Side-chain replacements in a nanobody against a Pseudomonas YafQ family toxin

The target was a Pseudomonas YafQ family toxin from a type II toxin-antitoxin system, with this sequence: MAIYRFSANNSDWCYVGDPYLTLTFVWEYLTLLKIQDTPQFIADFKAQLAAGEDPAPFIEVIQCLEKQLPLPIQHCDNPLAGTGRWCCRISHDWWMIYKADPVAGTITLEQTGSNQYLFE

The starting binder was this 124-residue nanobody: QVQLVESGGGLVQAGDSLTLSCAASGRIPSSYLMGWFRQHPGKEREFVASIIGSQLLIYYADSVKGRFTISRDDVKNMVYLQMNSLKPEDTAVYYCAAQERGYGSTDPSEYEYWGQGTQVTVSS

Predicted complex (target, then binder):
């Protein structure tokens, strides 16, 4: 039986595999969250691709989110206060805003782009 | 382990439409690259289309762009290939394929999982 825990309420937690904790977890089946995009996210994402961004780091983030695995430290999550939403880094100045709903079993991709675009 | 089973092939006339289906065993992660390839008689398999997620990263071979549409239903664990305006040149065995890591890959050697194929024959 595989058990995976993800701390969704602390953006300072980029889960870095503790070798001791890794040895105590056995992953025998996956509980996959369903990735849902939005019209805004699709437009934002296409703009990033048109600007020449590499989608490979985005695929890495999505794999972690849907498998409920901790993001590698370079993609570090940050909760957006009071909203149930998160912001994580795809690459250098490329960020993504998403909403995790573990009860519904979904990850909703809301917006993506530069820090300036998303927060200014 | 993912197992893939294609269906929906058959004999059609030039200009007809046909929809191929690919059923997967178990839930396929949205991050997997799902693709369609085809193999003409006596030729190597060639890329047709691929998709990651429901509509984020979709790629088509030039020879089918505008005529074929790939889509994916993660709830049903299905991938579809809607083929419109079929030509005799589209006659081939069509294969569904998947890989855990990748985007836009057109090289069949990079795909990890394969179905057994379904024959599509387009008569003139």
């Amino acid at each position: 039986m595989a058990i995976y825990r993800f701390s969704a309420n602390n953006s300072d937690w980029c889960y870095v595999g503790d070798p001791y904790l890794t040895l105590t977890f056995v992953w025998e089946y996956l509980t996959l969250l369903k990735i849902q995009d939005t019209p805004q996210f699709i437009a934002d994402f296409k703009a990033q691709l048109a600007a020449g961004e590499d989608p490979a780091p985005f695929i890495e983030v999505i794999q972690c989110l849907e498998k409920q695995l901790p993001l590698p430290i370079q993609h570090c999550d940050n909760p957006l206060a009071g909203t149930g939403r998160w912001c994580c880094r795809i690459s250098h100045d490329w960020w993504m805003i998403y909403k995790a709903d573990p009860v519904a079993g979904t990850i909703t991709l809301e917006q993506t782009g530069s820090n300036q675009y998303l927060f200014e | 382990q993912v197992q893939l089973v294609e269906s929906g092939g058959g004999l059609v006339q030039a200009g007809d439409s046909l929809t191929l289906s690919c059923a997967a065993s178990g839930r396929i992660p949205s991050s997997y690259l799902m693709g369609w390839f085809r193999q003409h008689p006596g030729k190597e398999r060639e890329f047709v289309a691929s998709i990651i997620g429901s509509q984020l990263l979709i790629y088509y071979a030039d020879s089918v762009k505008g005529r074929f549409t790939i889509s994916r239903d993660d709830v049903k664990n299905m991938v579809y290939l809607q083929m419109n305006s079929l030509k005799p040149e589209d006659t081939a065995v069509y294969y569904c394929a998947a890989q855990e890591r990748g985007y836009g890959s057109t090289d069949p050697s990079e795909y990890e999982y394969w179905g057994q194929g379904t024959q599509v024959t387009v008569s003139s």

Residues are numbered sequentially along each chain, not by an antibody convention. All structures and effects on binding described here were computed rather than measured, and they may be mistaken.

The site centred on a hydrophobic face of the toxin, where helices supplied F41, I42, F45, F58, I59 and I62 and a strand supplied I35. Its rim included the polar D37, D54, Q63, E66 and K67. In the starting model, the nanobody's CDR1 ran past toxin L32, I35 and E66, while CDR2 laid L56 and L57 against the phenylalanines. From CDR3, E100 reached toxin Q63 and K67, and Y103 met toxin D54, P55 and A56. Each variant was made from the running best and compared with it.

1. S54D, in CDR2, left computed binding about where it was. The serine had made a hydrogen bond to toxin D37, and the aspartate instead put a negative charge near that carboxylate. This would ordinarily be unfavourable, so the contacts did not explain the lack of a penalty, though water may screen such a pair at the rim. The starting design remained the running best.

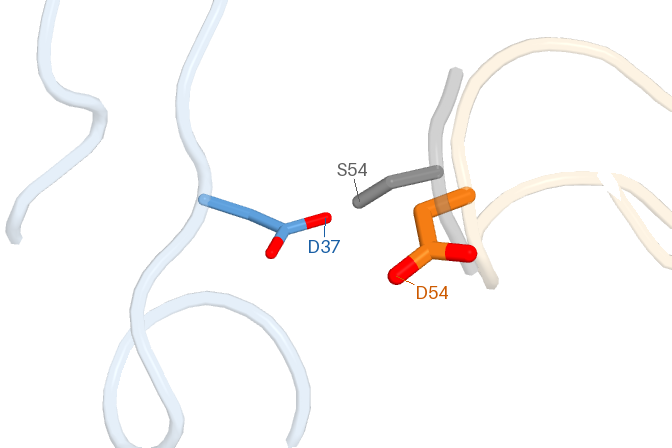
The S54D replacement beside toxin D37, with the old side chain in gray, the new one in orange and target residues in blue. Here and below, any dashes link polar atoms that lie close in one sampled model; the text follows the consensus of the predictions, so the two can differ.

2. G53L, also in CDR2, gave a better predicted binder. The glycine had made no consistent contact, whereas the leucine packed against toxin I35, F58 and I62. Nanobody S54 and L56 both lost their contacts with toxin D37, but covering more of the hydrophobic face apparently outweighed that. G53L was carried forward.

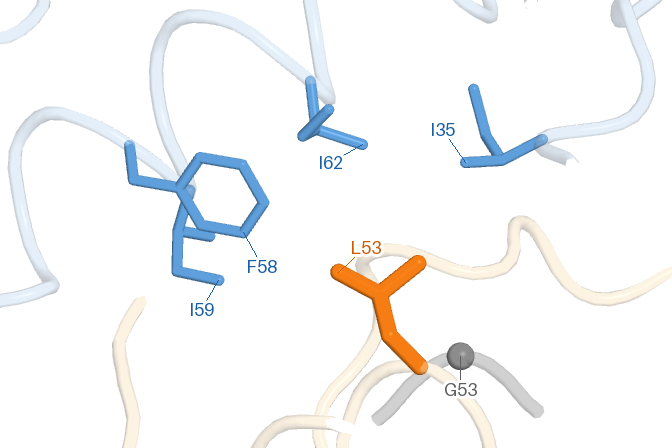
The G53L replacement with toxin I35, F58, I59 and I62.

3. With L56G, the modelled interface deteriorated sharply. In the running best, this CDR2 leucine lay against toxin F41, I42, F45 and F58, and without it the nanobody could not be placed with any confidence. Glycine has no side chain to cover such a patch, so the leucine had probably served as an anchor. L56 was kept.

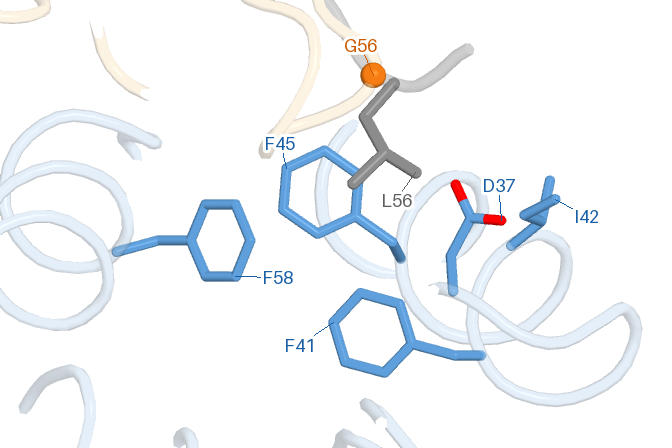
The L56G variant laid onto the earlier design's pose, with toxin D37, F41, I42, F45 and F58.

4. Y103Q, in CDR3, made no appreciable difference to predicted binding. The tyrosine had hydrogen-bonded to toxin D54 and rested on P55, A56 and I59, while the glutamine only grazed A56. Elsewhere, nanobody R27 picked up packing on toxin K34, and R101 gained a backbone hydrogen bond to toxin Q63. Either these compensated, or the tyrosine contributed less than its contacts suggested. The running best kept Y103.

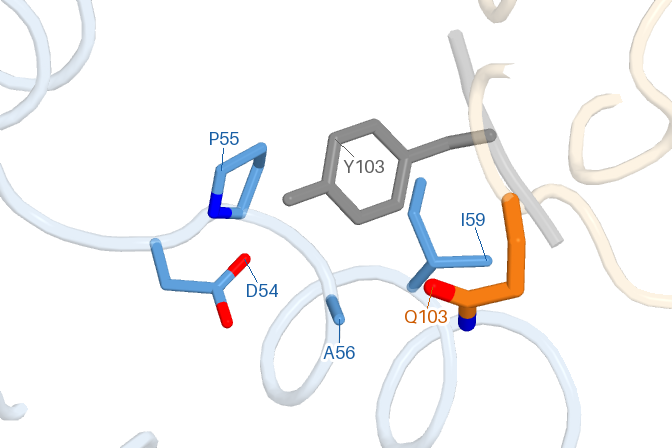
The Y103Q replacement with toxin D54, P55, A56 and I59.

5. L56I was about as good a predicted binder as the running best. The isoleucine retained the leucine's contacts with toxin F41, I42 and F58 but not F45, and neighbouring L57 came off toxin I59. In CDR1, R27 gained packing on toxin K34, S30 a hydrogen bond to the I35 backbone, and S31 packing on I62. An aliphatic side chain of the same size seemed to serve despite its different branching, but it brought no advantage and was not adopted.

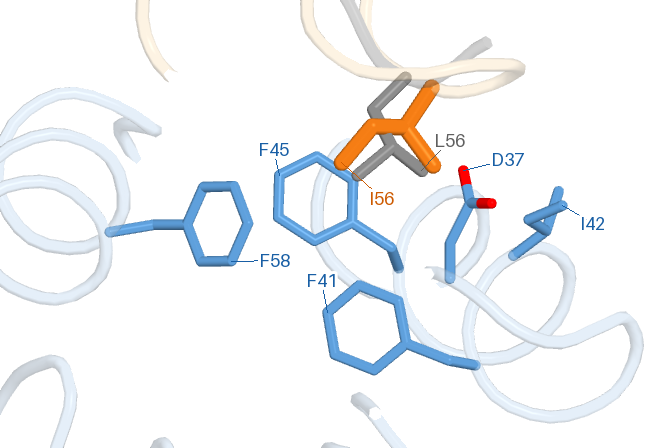
The L56I replacement with toxin D37, F41, I42, F45 and F58.

6. Computed binding fell steeply with S31K, in CDR1. The serine had sat against toxin Q63 and hydrogen-bonded to E66 through both side chain and backbone. A lysine might have been expected to pair with that glutamate, yet the variant yielded no reliable docked arrangement. The likely difficulty was fitting a long side chain so close to the toxin helix. S31 stayed.

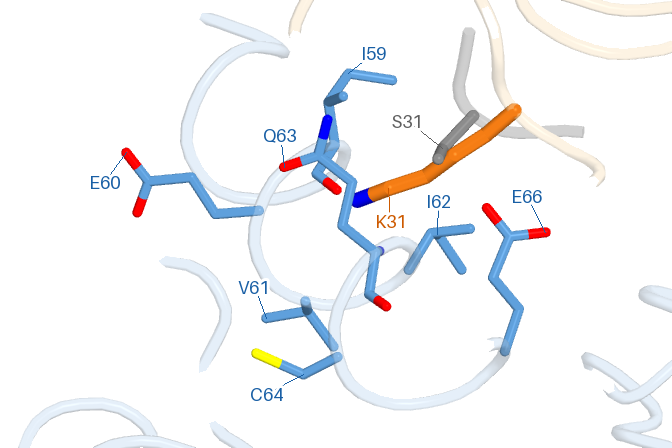
The S31K variant laid onto the earlier design's pose, near toxin I62, Q63 and E66.

7. Q55G, in CDR2, improved the modelled interface. The glutamine had packed on toxin I42, and the glycine merely brushed D37 and K46. Around it, nanobody S30 gained a hydrogen bond to the toxin I35 backbone, S31 gained packing on I62, and S54 recovered its hydrogen bond to D37. Meanwhile L53 lost toxin F58 and I62, and L57 lost I59. This mixed exchange did not clearly account for the gain, although glycine's backbone freedom may have let the loop settle more comfortably. The running best now carried G53L/Q55G.

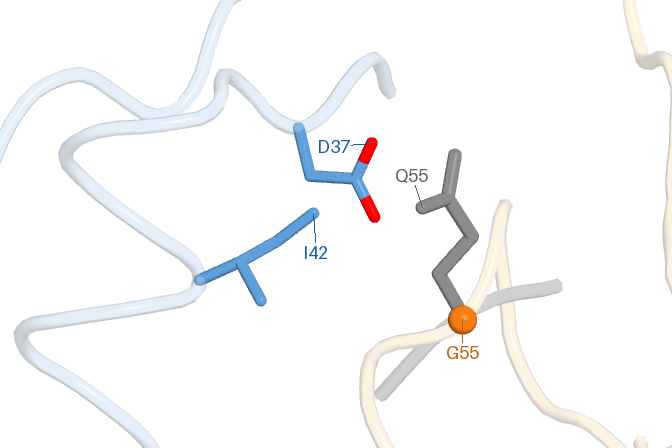
The Q55G replacement with toxin D37 and I42.

8. R27S, in CDR1, produced a poorer predicted binder. The arginine had hydrogen-bonded to the backbone of toxin L32, and the serine made no lasting contact. The hydrogen bond from nanobody S30 to the toxin I35 backbone also disappeared, as did a backbone hydrogen bond between framework D74 and toxin K34. The arginine's reach probably helped hold this whole edge against the toxin strand, and R27 was retained.

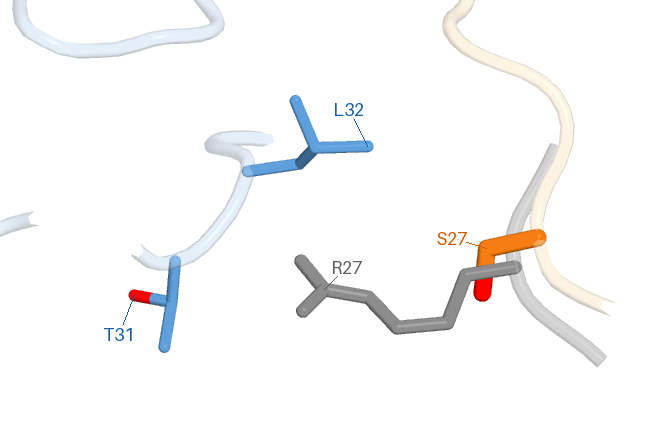
The R27S replacement with toxin T31 and L32.

9. S31N made the design a much poorer predicted binder. The serine had by now been packing on toxin I62 and Q63 as well as bonding to E66, and with asparagine no trustworthy pose emerged. Asparagine is uncharged, able to hydrogen-bond and only modestly larger than serine. Taken with the lysine result, this pointed to tight space more than to charge. The replacement was dropped.

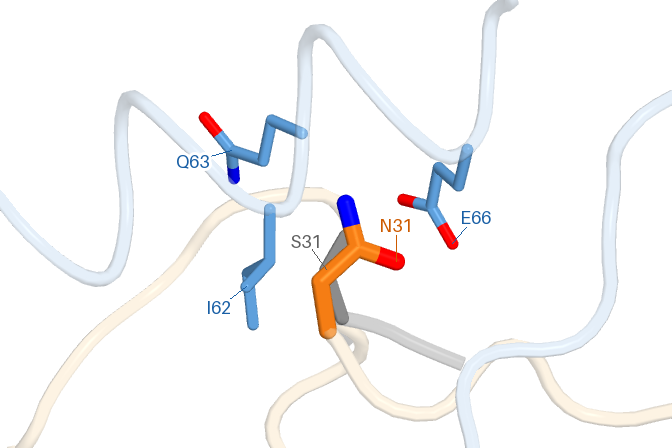
The S31N variant laid onto the earlier design's pose, with toxin I62, Q63 and E66.

10. L56W drove computed binding far down. Leucine had fitted among toxin F41, I42, F45 and F58, but with tryptophan the position of the nanobody became uncertain. The large, rigid indole presumably could not be accommodated, however hydrophobic the surroundings. Together with glycine and isoleucine, it suggested that position 56 needed a side chain of intermediate size. The leucine again stayed.

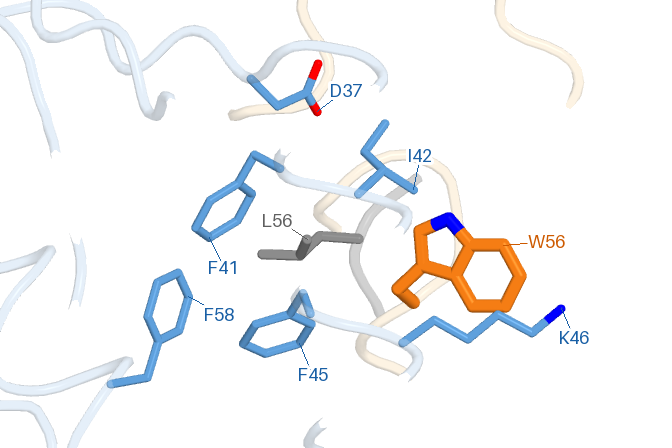
The L56W replacement with toxin D37, F41, I42, F45, K46 and F58.

11. The modelled interface deteriorated with S31Q. The glutamine kept a hydrogen bond to toxin E66, but the nanobody shifted. Where serine had lain on toxin I62 and Q63, glutamine packed on K34 and I35 and bonded to the backbone of L33 and I35. Nanobody L53, L57 and R101 gained packing on toxin F58, I59 and L32, respectively. However, P29 lost toxin L32, and S30 lost its I35 packing and its backbone bond to E66. Here too a larger residue seemed not to fit the serine's place, and its new contacts came at its neighbours' expense. The running best was unchanged.

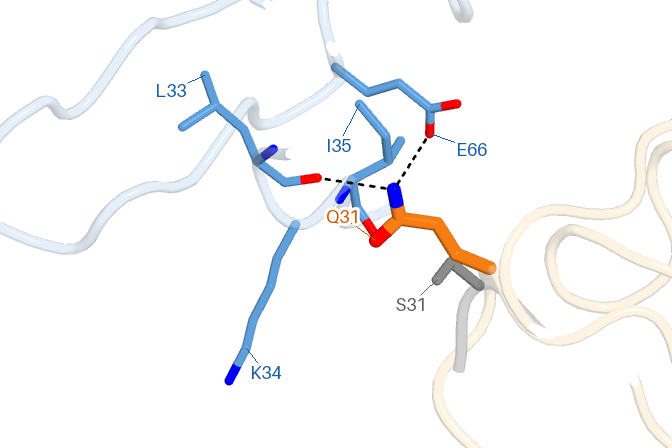
The S31Q replacement, with the old binder laid onto the new pose, beside toxin L33, K34, I35 and E66.

12. L53K was a far poorer predicted binder. The leucine had been packing on toxin I35, and the lysine variant could not be docked convincingly. Although toxin D37 lay nearby, the surroundings were mostly nonpolar, and burying a charged amine there would probably be costly. L53 was kept.

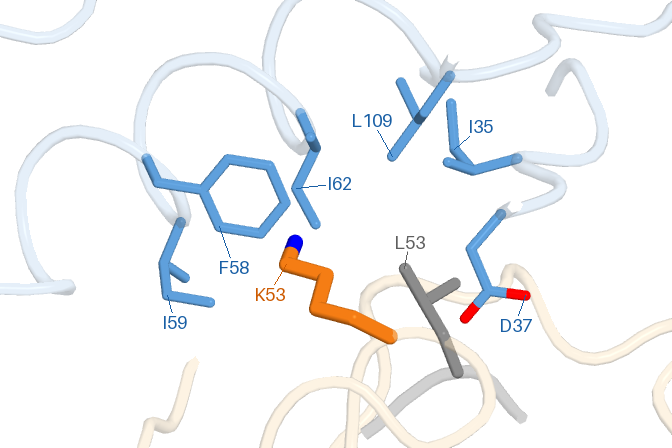
The L53K variant laid onto the earlier design's pose, with toxin I35, D37, F58, I59, I62 and L109.

13. Computed binding went down with E100Y, in CDR3. The glutamate had formed a salt bridge with toxin K67 and a backbone hydrogen bond to Q63. The tyrosine packed on Q63 and hydrogen-bonded to K67, so it reached the same partners without the charge pairing or the backbone bond. That appeared to be a poor trade on this polar rim, and E100 remained.

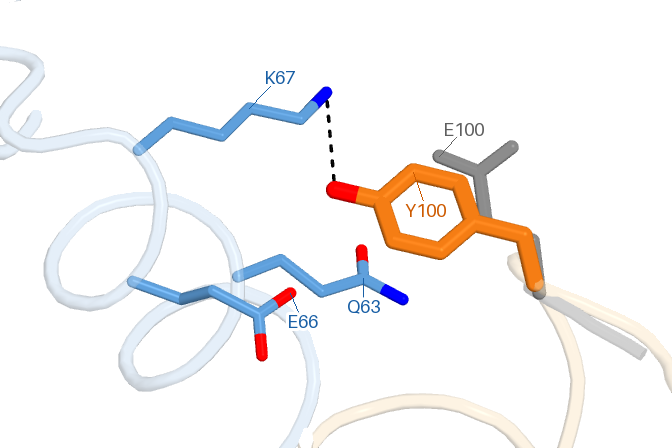
The E100Y replacement with toxin Q63, E66 and K67.

14. With S30Y, in CDR1, computed binding went up. The serine had packed on toxin I35 and hydrogen-bonded to its backbone. The tyrosine gave up that bond but spread its ring across toxin I35, F58, I62 and L109, hydrogen-bonded to D37, and preserved the backbone bond to E66. Nanobody L53 moved from toxin I35 to F45 and F58, and R27 gained packing on K34, while S31 lost its I62 contact and its backbone bond to E66. Tyrosine probably suited a hydrophobic hollow with an acid at its edge, offering a ring for one and a hydroxyl for the other. S30Y joined the running best.

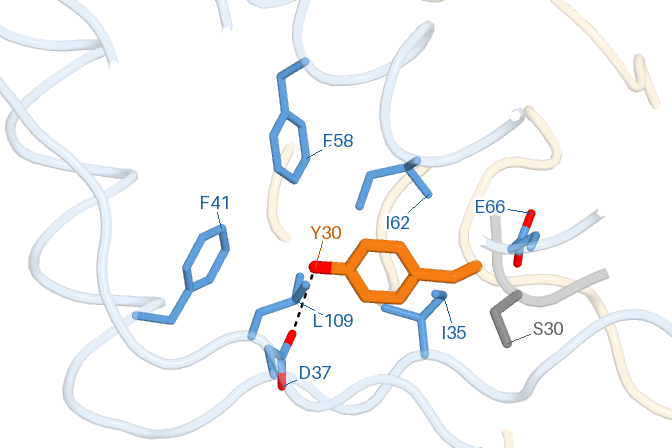
The S30Y replacement with toxin I35, D37, F41, F58, I62, E66 and L109.

15. G102W, in CDR3, caused a large drop in computed binding. The glycine had made no persistent contact with the toxin, yet the tryptophan variant had no dependable pose. With no contacts to compare, the cause stayed uncertain: the indole may have crowded the toxin helix, or the loop may have needed glycine's flexibility. G102 was retained.

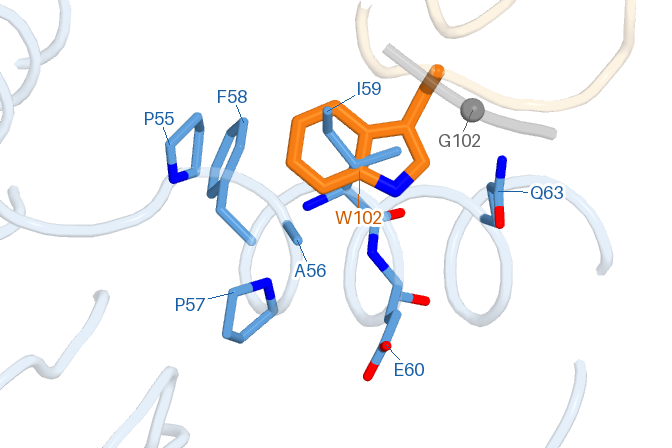
The G102W variant laid onto the earlier design's pose, near toxin P55, A56, I59, E60 and Q63.

The best design overall was S30Y/G53L/Q55G. It was a far better predicted binder than the starting nanobody, although its modelled interface was only moderately confident. Its sequence was: QVQLVESGGGLVQAGDSLTLSCAASGRIPYSYLMGWFRQHPGKEREFVASIILSGLLIYYADSVKGRFTISRDDVKNMVYLQMNSLKPEDTAVYYCAAQERGYGSTDPSEYEYWGQGTQVTVSS

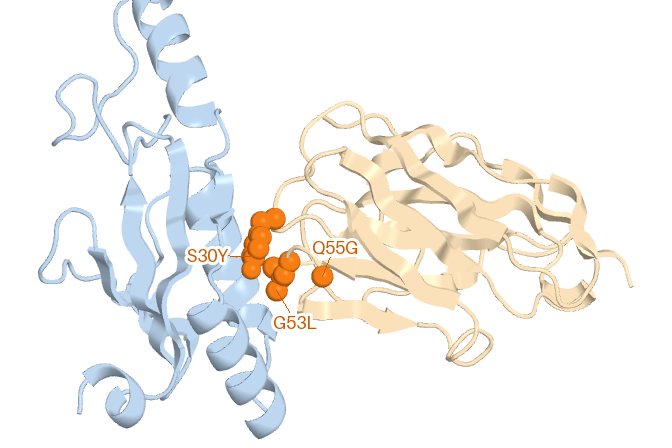
The whole final complex, with the toxin in pale blue, the nanobody in pale orange and the side chains that differ from the start as orange spheres.

Against this toxin, the predictions favoured covering the hydrophobic face with side chains of well-matched size. On the nanobody, that meant tyrosine at 30 against toxin I35, F58, I62 and L109, leucine at 53 against F45, F58 and I59, and leucine or isoleucine at 56 near I42. At the rim they favoured arginine at 27 for the toxin L32 backbone, a small serine at 31 for E66, and glutamate at 100 near Q63 and K67, although its salt bridge was absent from the final model. Glycine was preferred to glutamine at 55, while positions 54 and 103 each tolerated the replacement tried. The predictions argued most strongly against a positive charge at 53, glycine or tryptophan at 56, enlarging the serine at 31, and a bulky residue in place of G102.